User: The target is a TPR repeat-containing protein from Cyanobacteriota.

Target sequence: MDSLFIDSLLEDLKNPEQTVRDQATRKIWHIWFQQKGVHGLSMIERSQKLMDSGEIAEAEALLTELINDQPDFAEAWNRRAFLYYTTGEYSKSLRDCRMVIQINPVHFGALHGLGLCYVAMGEYVEAIRAFHRALEIQPYSQVNQKLILECTFRLN

Starting minibinder: MTEEEEKLFAKVAANLLKEYKEDPDAFTKSDIKLLARALKRIANKKSLREKFKKFMEELEEAEKQ

Modelled complex:
Amino acid sequence: MDSLFIDSLLEDLKNPEQTVRDQATRKIWHIWFQQKGVHGLSMIERSQKLMDSGEIAEAEALLTELINDQPDFAEAWNRRAFLYYTTGEYSKSLRDCRMVIQINPVHFGALHGLGLCYVAMGEYVEAIRAFHRALEIQPYSQVNQKLILECTFRLN
Amino acid sequence: MTEEEEKLFAKVAANLLKEYKEDPDAFTKSDIKLLARALKRIANKKSLREKFKKFMEELEEAEKQ
């Protein structure tokens, strides 16, 4: 039943009505954030608070422990990828984005993040491919559309 | 740039132009500059010229109504 429900939400991301798409996006994120229940959500929220307060080493350690304990928790990998991106550790961020996508192939947030890693590394063909995969899931995503145009201008 | 990358660029530019026409207020000045630059690039490539012509014909028809 959960896979049929997710498939319905993924289909709603392609609805021409923006309100339907926005609601589907919120429900999908809610499901993904709660993959490991209240404990997993609490750990993700703790990691975000540590990052917001500038306690980067502590946030990394928390997320790494969470990943070691629950290696199939896609959002834990996704949060550590974001942390690595913000610290300029783009190779580490890229590897964590790939783990999210391996666990959850329709994780449009991680596909977008993968593209951003490639942009930061000057790999514009790979960035376009990642943004395009994200756009296949969210066709109305203006940010992914704009990034595809910008990256294409960087190809000479 | 591959034929597939050129097709994707043109498709994305056309989609963004359509969205701009439907809700111009959702686009910043930076967005409009990006879109204009993309359309200029399409107009400069023969392989994509027919898609640009079609989009302009659709725009002109919509403005008459």

All structures and binding effects here are model predictions, not measurements.

Is the binder mutant p.Phe9Met + p.Asn15Gln + p.Glu19Met + p.Arg37Phe predicted to bind better?

Expert: No, far worse. The pose shifts: Met9 meets target Ile128 but loses Leu149 and Phe153, and Met19 lacks the glutamate's hydrogen bonds to target Gln142 and Gln145. Gln15's new bond to target His132 apparently cannot compensate.

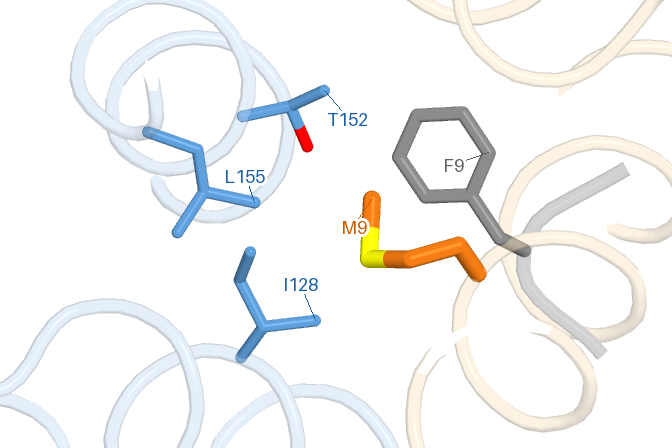
p.Phe9Met by target Ile128, Thr152 and Leu155, old binder overlaid on the new pose (old side chain gray, new orange, target blue). These views use one predicted model apiece and draw its polar contacts as dashes; the text counts only contacts that most of the models share.

User: Is p.Leu34Tyr tighter or looser than the reference, still the starting design?

Expert: Looser, the model predicts. Leucine touches target Lys146, Leu149, Glu150 and Phe153; tyrosine keeps only the last two, suggesting its rigid ring fits less well.

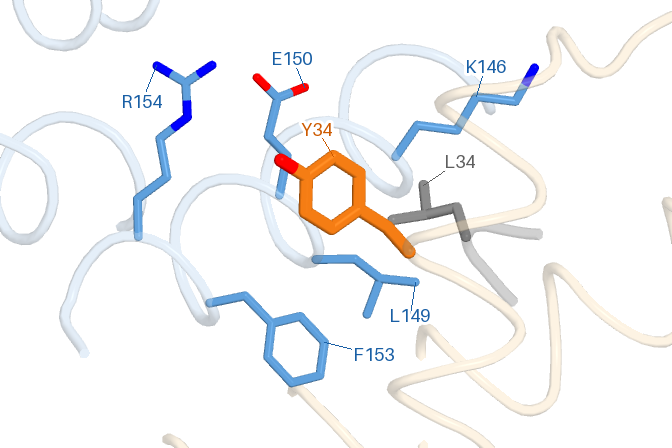
p.Leu34Tyr by target Lys146, Leu149 and Phe153.

User: Is p.Asn15His + p.Leu16Ser + p.Phe27Ser + p.Ala38His a gain or a loss?

Expert: A large predicted loss, with no reliable placement. The serines remove hydrophobic bulk from beside target Gln142, Lys146 and Leu149, a possible cause.

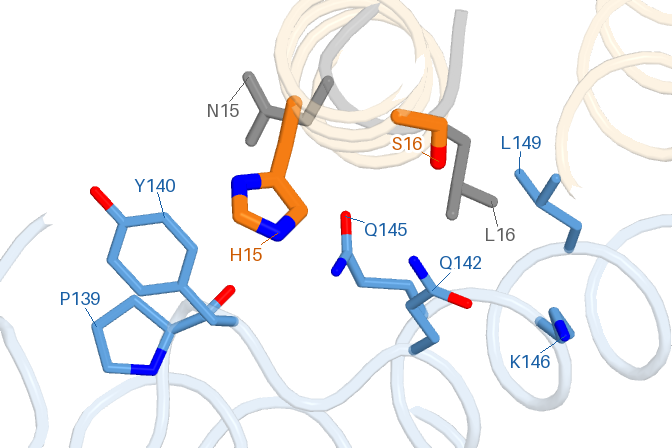
p.Leu16Ser and p.Asn15His on the earlier pose, near target Gln145 and Leu149.

User: How does p.Phe9Tyr + p.Leu16Ile + p.Phe27Trp + p.Leu34Met affect the bound state?

Expert: The modelled complex is greatly destabilised. Trp27 reaches more of the target, but Tyr9 and Met34 both leave target Phe153, Ile16 leaves Lys146, and binder Glu19 loses its hydrogen bonds.

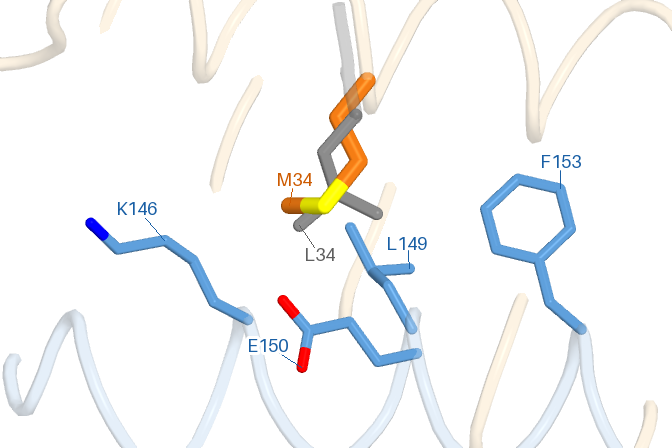
p.Leu34Met by target Lys146, Leu149 and Phe153.

User: Should p.Leu8His + p.Val12Met + p.Glu19Lys + p.Arg37Gln bind better?

Expert: No, it is predicted far worse, and its position is uncertain. Polar histidine may suit target Ile148 less than leucine does, but no mutation is isolated.

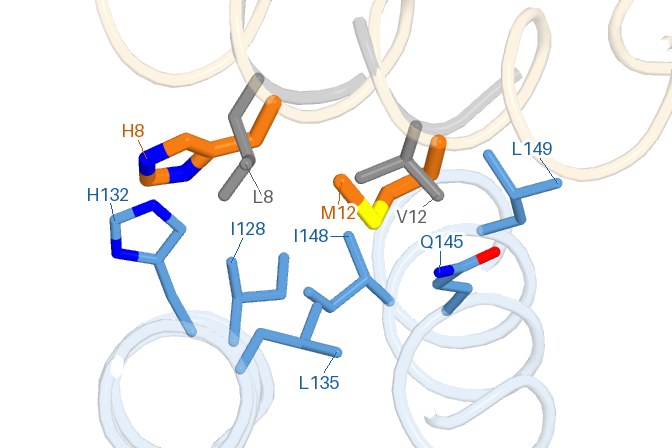
p.Val12Met and p.Leu8His near target His132 and Ile148.

User: Does p.Ala38Phe tighten or loosen binding?

Expert: It is expected to loosen it greatly. The ring keeps alanine's contact with target Leu149 and adds Phe153, yet binder Met1 and Leu8 lose contacts. Bulk here probably disturbs the seating of the first helix.

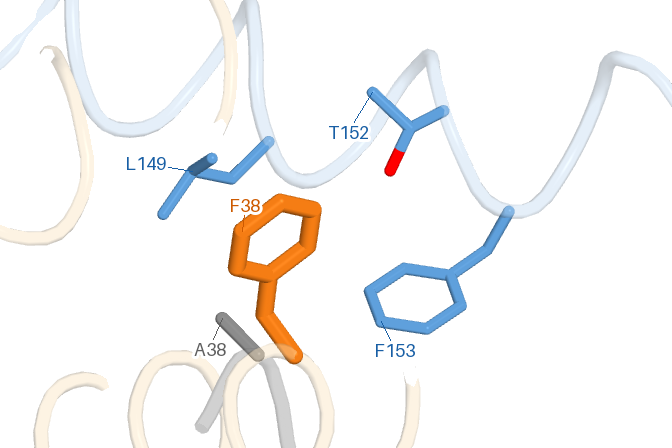
p.Ala38Phe by target Leu149, Thr152 and Phe153.

User: Does binding gain from p.Leu8Val + p.Ala13Pro + p.Leu16Met + p.Arg37Lys?

Expert: It loses heavily in the prediction, which settles on no clear pose. Proline, lacking a backbone NH, may disrupt the first helix near target Leu149.

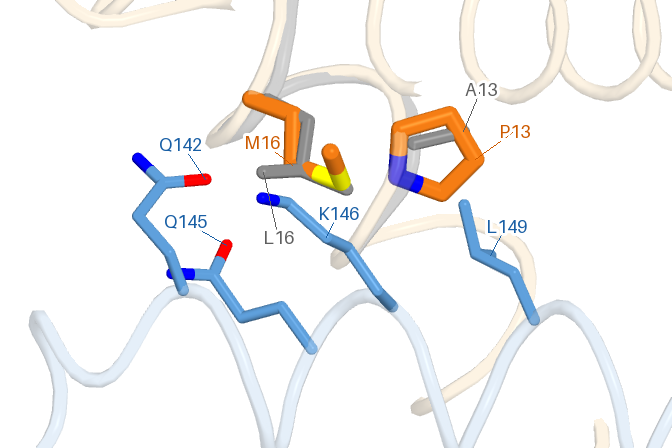
p.Leu16Met and p.Ala13Pro near target Gln145 and Leu149.

User: What does p.Leu8Met + p.Phe9Tyr + p.Phe27Tyr + p.Ala38Val do to the complex?

Expert: It is predicted to destabilise it severely. Binder positions 9 and 38 both border target Leu149 in the reference and may become crowded, but there is no dependable pose to confirm that.

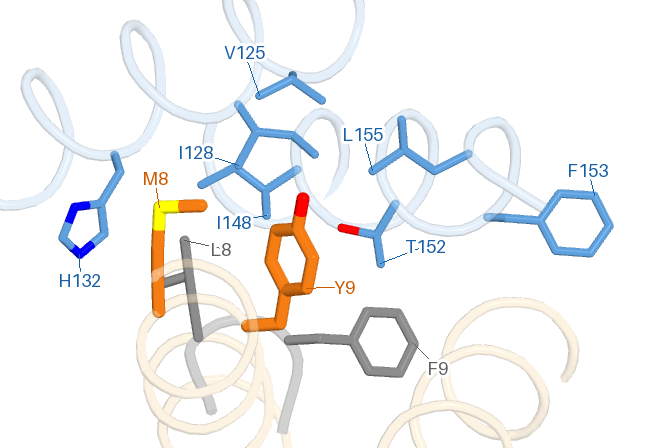
p.Phe9Tyr and p.Leu8Met near target Ile148, Thr152 and Phe153.

User: Is p.Glu19Gln the better binder?

Expert: Yes, predicted better, and it becomes the reference. Both side chains hydrogen-bond to target Gln142 and Gln145, so contacts alone do not explain it. Plausibly a neutral amide, which both donates and accepts, sheds water more cheaply than a carboxylate.

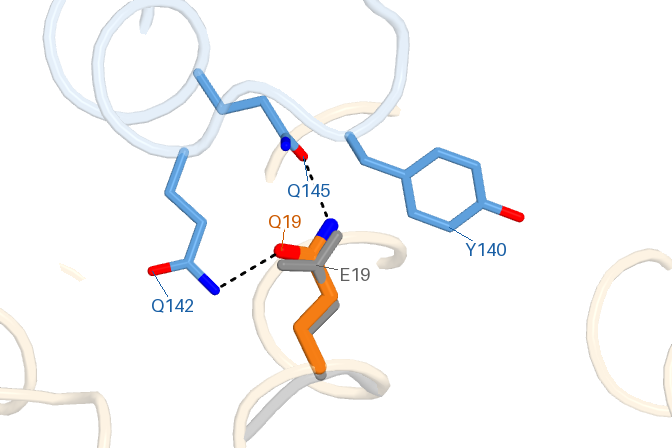
p.Glu19Gln by target Gln142 and Gln145.

User: Is p.Arg37Asn tighter or looser than that reference?

Expert: Neither; predicted affinity is about equal, so Arg37 stays. Both residues rest against target Phe153, suggesting that length and charge matter little here.

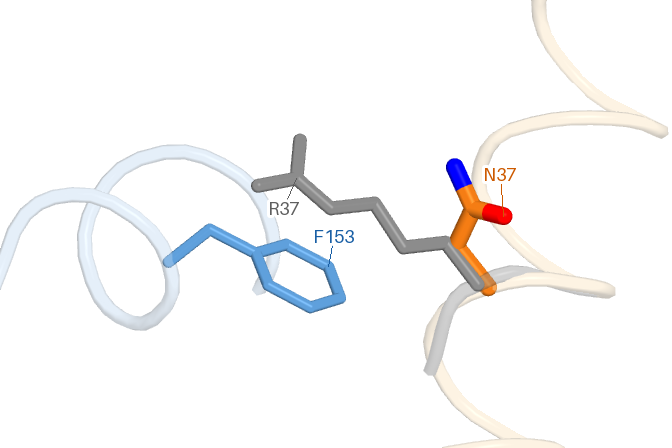
p.Arg37Asn by target Phe153.

User: Would p.Leu8Ala + p.Val12Lys + p.Ala13Glu + p.Leu34Met help or hurt?

Expert: It would hurt badly, by prediction, and cannot be placed with confidence. Lysine puts a charge where valine meets target Ile148 and Leu149, one likely cost.

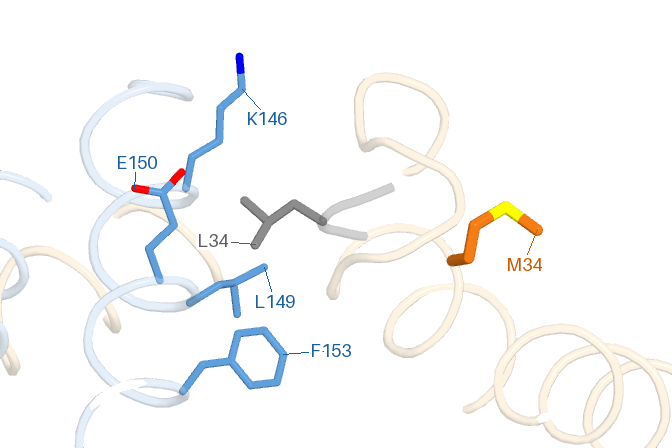
p.Leu34Met on the earlier pose, near target Leu149 and Phe153.

User: How does the bound state respond to p.Val12Gly?

Expert: It is strongly destabilised in the model. Valine sits against target Gln145, Ile148 and Leu149, whereas glycine only grazes Gln145 and Leu149. It probably leaves a gap and weakens the helix.

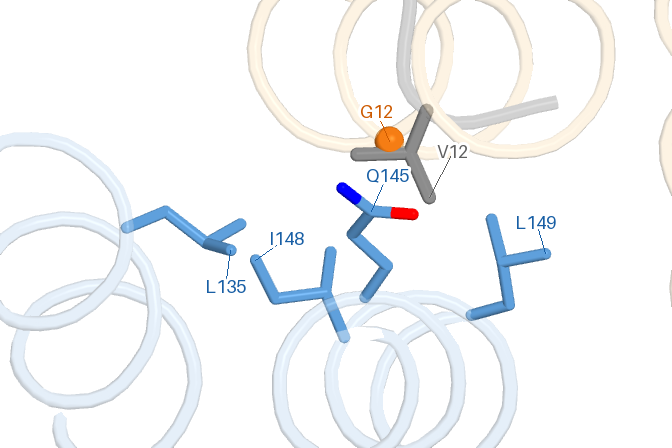
p.Val12Gly by target Gln145, Ile148 and Leu149.

User: Does p.Asn15Ser + p.Leu34Asn + p.Ala38Thr + p.Arg41Gln improve on the reference?

Expert: No, predicted binding is far worse. The binder shifts, and although Ser15 hydrogen-bonds to target His132, the three new polar residues on the second helix hardly reach the target. Losing the packing around target Leu149 and Phe153 probably matters.

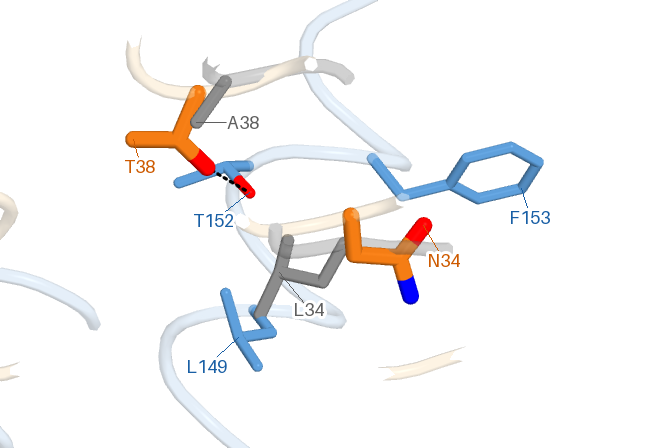
p.Leu34Asn and p.Ala38Thr by target Leu149 and Phe153, old binder overlaid on the new pose.

User: Is p.Glu5Leu + p.Leu8Ile + p.Val12Ala + p.Ala26Ser tighter or looser?

Expert: Tighter in the prediction, making it the new reference. Leu5 lies against target Val125 and Ile128, where glutamate made little contact. Ile8 adds Ile128, and binder Glu4 gains a salt bridge to target Arg129. Ala12 gives up target Leu149 but keeps Gln145 and Ile148, while Ser26 stays peripheral. Wider hydrophobic coverage may explain the gain, though no single mutation can be credited.

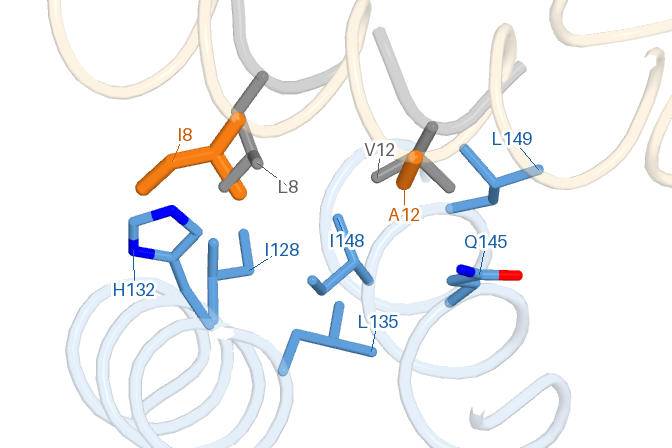
p.Val12Ala and p.Leu8Ile by target Ile128, His132 and Ile148.

User: Is p.Leu16Glu + p.Phe27His + p.Ala38Val + p.Arg41Thr a gain or a loss?

Expert: A major predicted loss, without a trustworthy pose. Glutamate may be costly to bury where leucine covers target Gln142, Gln145, Lys146 and Leu149.

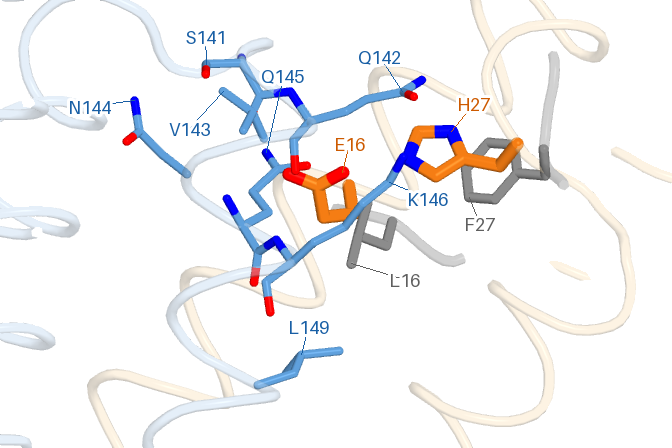
p.Leu16Glu and p.Phe27His on the earlier pose, near target Gln142 and Lys146.

User: What is the impact of p.Glu4Ile + p.Phe9Tyr + p.Asn15Gln + p.Phe27Ser?

Expert: The computed complex is much less stable, its arrangement unresolved. Isoleucine cannot form the salt bridge to target Arg129, and serine removes the ring against target Gln142; either could contribute.

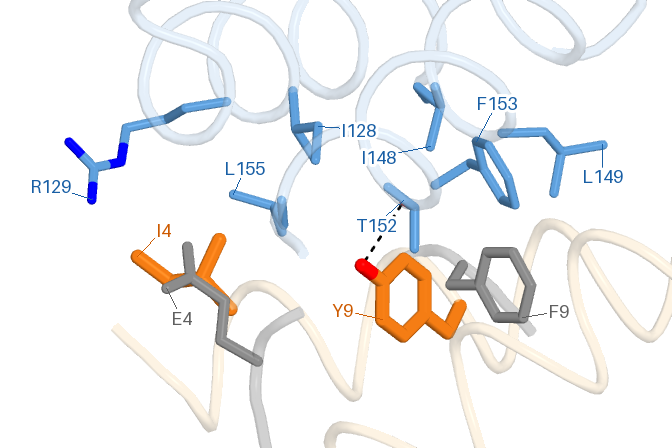
p.Phe9Tyr and p.Glu4Ile near target Arg129, Leu149 and Phe153.

User: Is p.Leu5Ile predicted to bind better?

Expert: No, comparably, so Leu5 stays. Isoleucine loses target Val125 but keeps Ile128, so either aliphatic shape seems adequate.

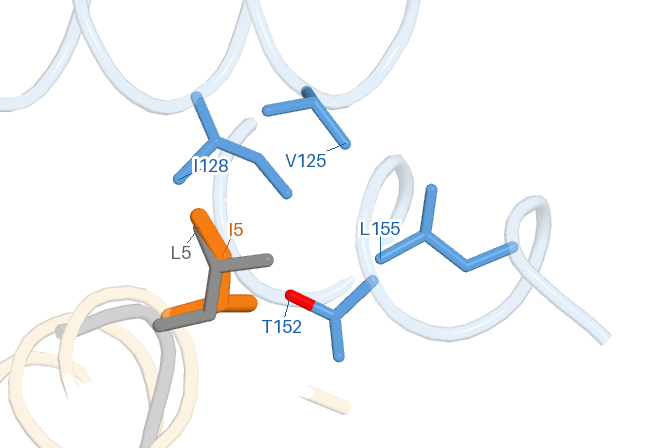
p.Leu5Ile by target Val125 and Ile128.

User: Does p.Glu4Arg + p.Phe9Leu + p.Arg37Lys + p.Ala38Asn bind more tightly or more loosely?

Expert: Far more loosely, the model suggests. Arg4 forfeits the salt bridge to target Arg129, and Leu9 no longer reaches target Phe153. Asn38's new hydrogen bond to target Thr152 appears insufficient to offset this.

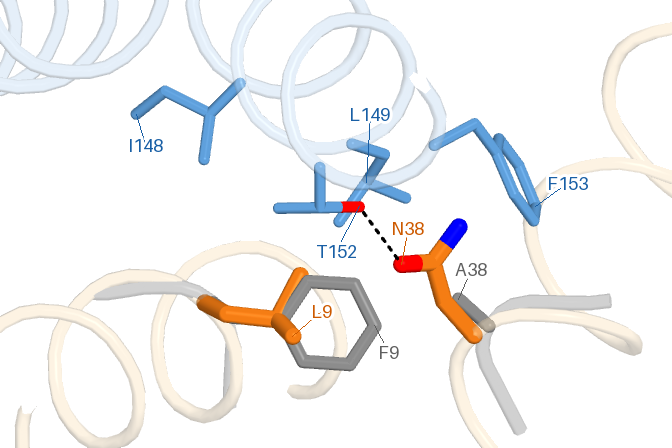
p.Phe9Leu and p.Ala38Asn by target Leu149, Thr152 and Phe153.

User: Is p.Ala12Met a gain or a loss?

Expert: A predicted loss. Methionine adds target Leu135 and Leu149 to alanine's contacts, but binder Asn15 comes off target Gln145. The space may suit a small side chain better than a long one.

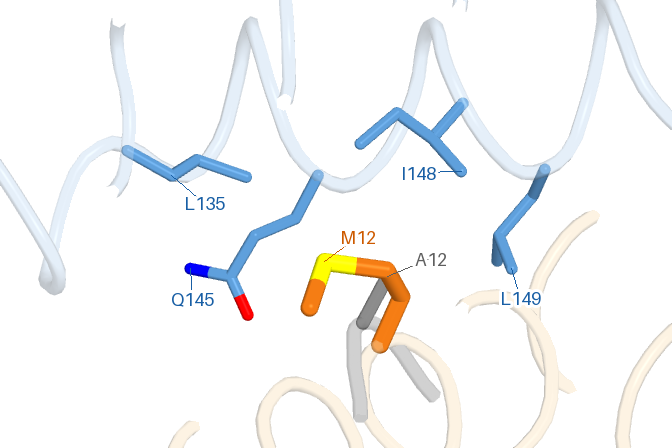
p.Ala12Met by target Leu135, Gln145 and Leu149.

User: Which design is best overall?

Expert: The one carrying p.Glu5Leu + p.Leu8Ile + p.Val12Ala + p.Glu19Gln + p.Ala26Ser. It is predicted to bind far better than the start, with a confidently modelled interface.

Final sequence: MTEELEKIFAKAAANLLKQYKEDPDSFTKSDIKLLARALKRIANKKSLREKFKKFMEELEEAEKQ

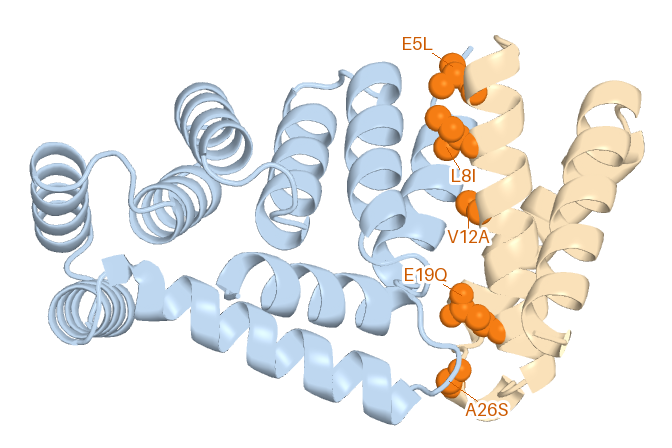
The final complex, target pale blue and binder pale orange, with changed side chains as orange spheres.

User: What does this target want from a binder?

Expert: The predictions favor hydrophobic cover for target Leu149 and Phe153, supplied by binder Phe9 and Leu34, with Leu16 also on Leu149. Aliphatic residues at binder positions 5 and 8 extend that cover to target Ile128. Position 12 suits alanine or valine, and position 38 suits alanine.

Around this core, they favor neutral Gln19 bonding to target Gln142 and Gln145. The best design also keeps Phe27 against target Gln142 and pairs Glu4 and Asp31 with target Arg129 and Lys146, though none of these is tested alone. Position 37 accepts arginine or asparagine.

The predictions argue against glycine or methionine at 12, tyrosine at 34 and phenylalanine at 38. Replacing Phe9 or Leu16, or putting charge into the core, also looks unfavorable, but that evidence comes only from combined mutations.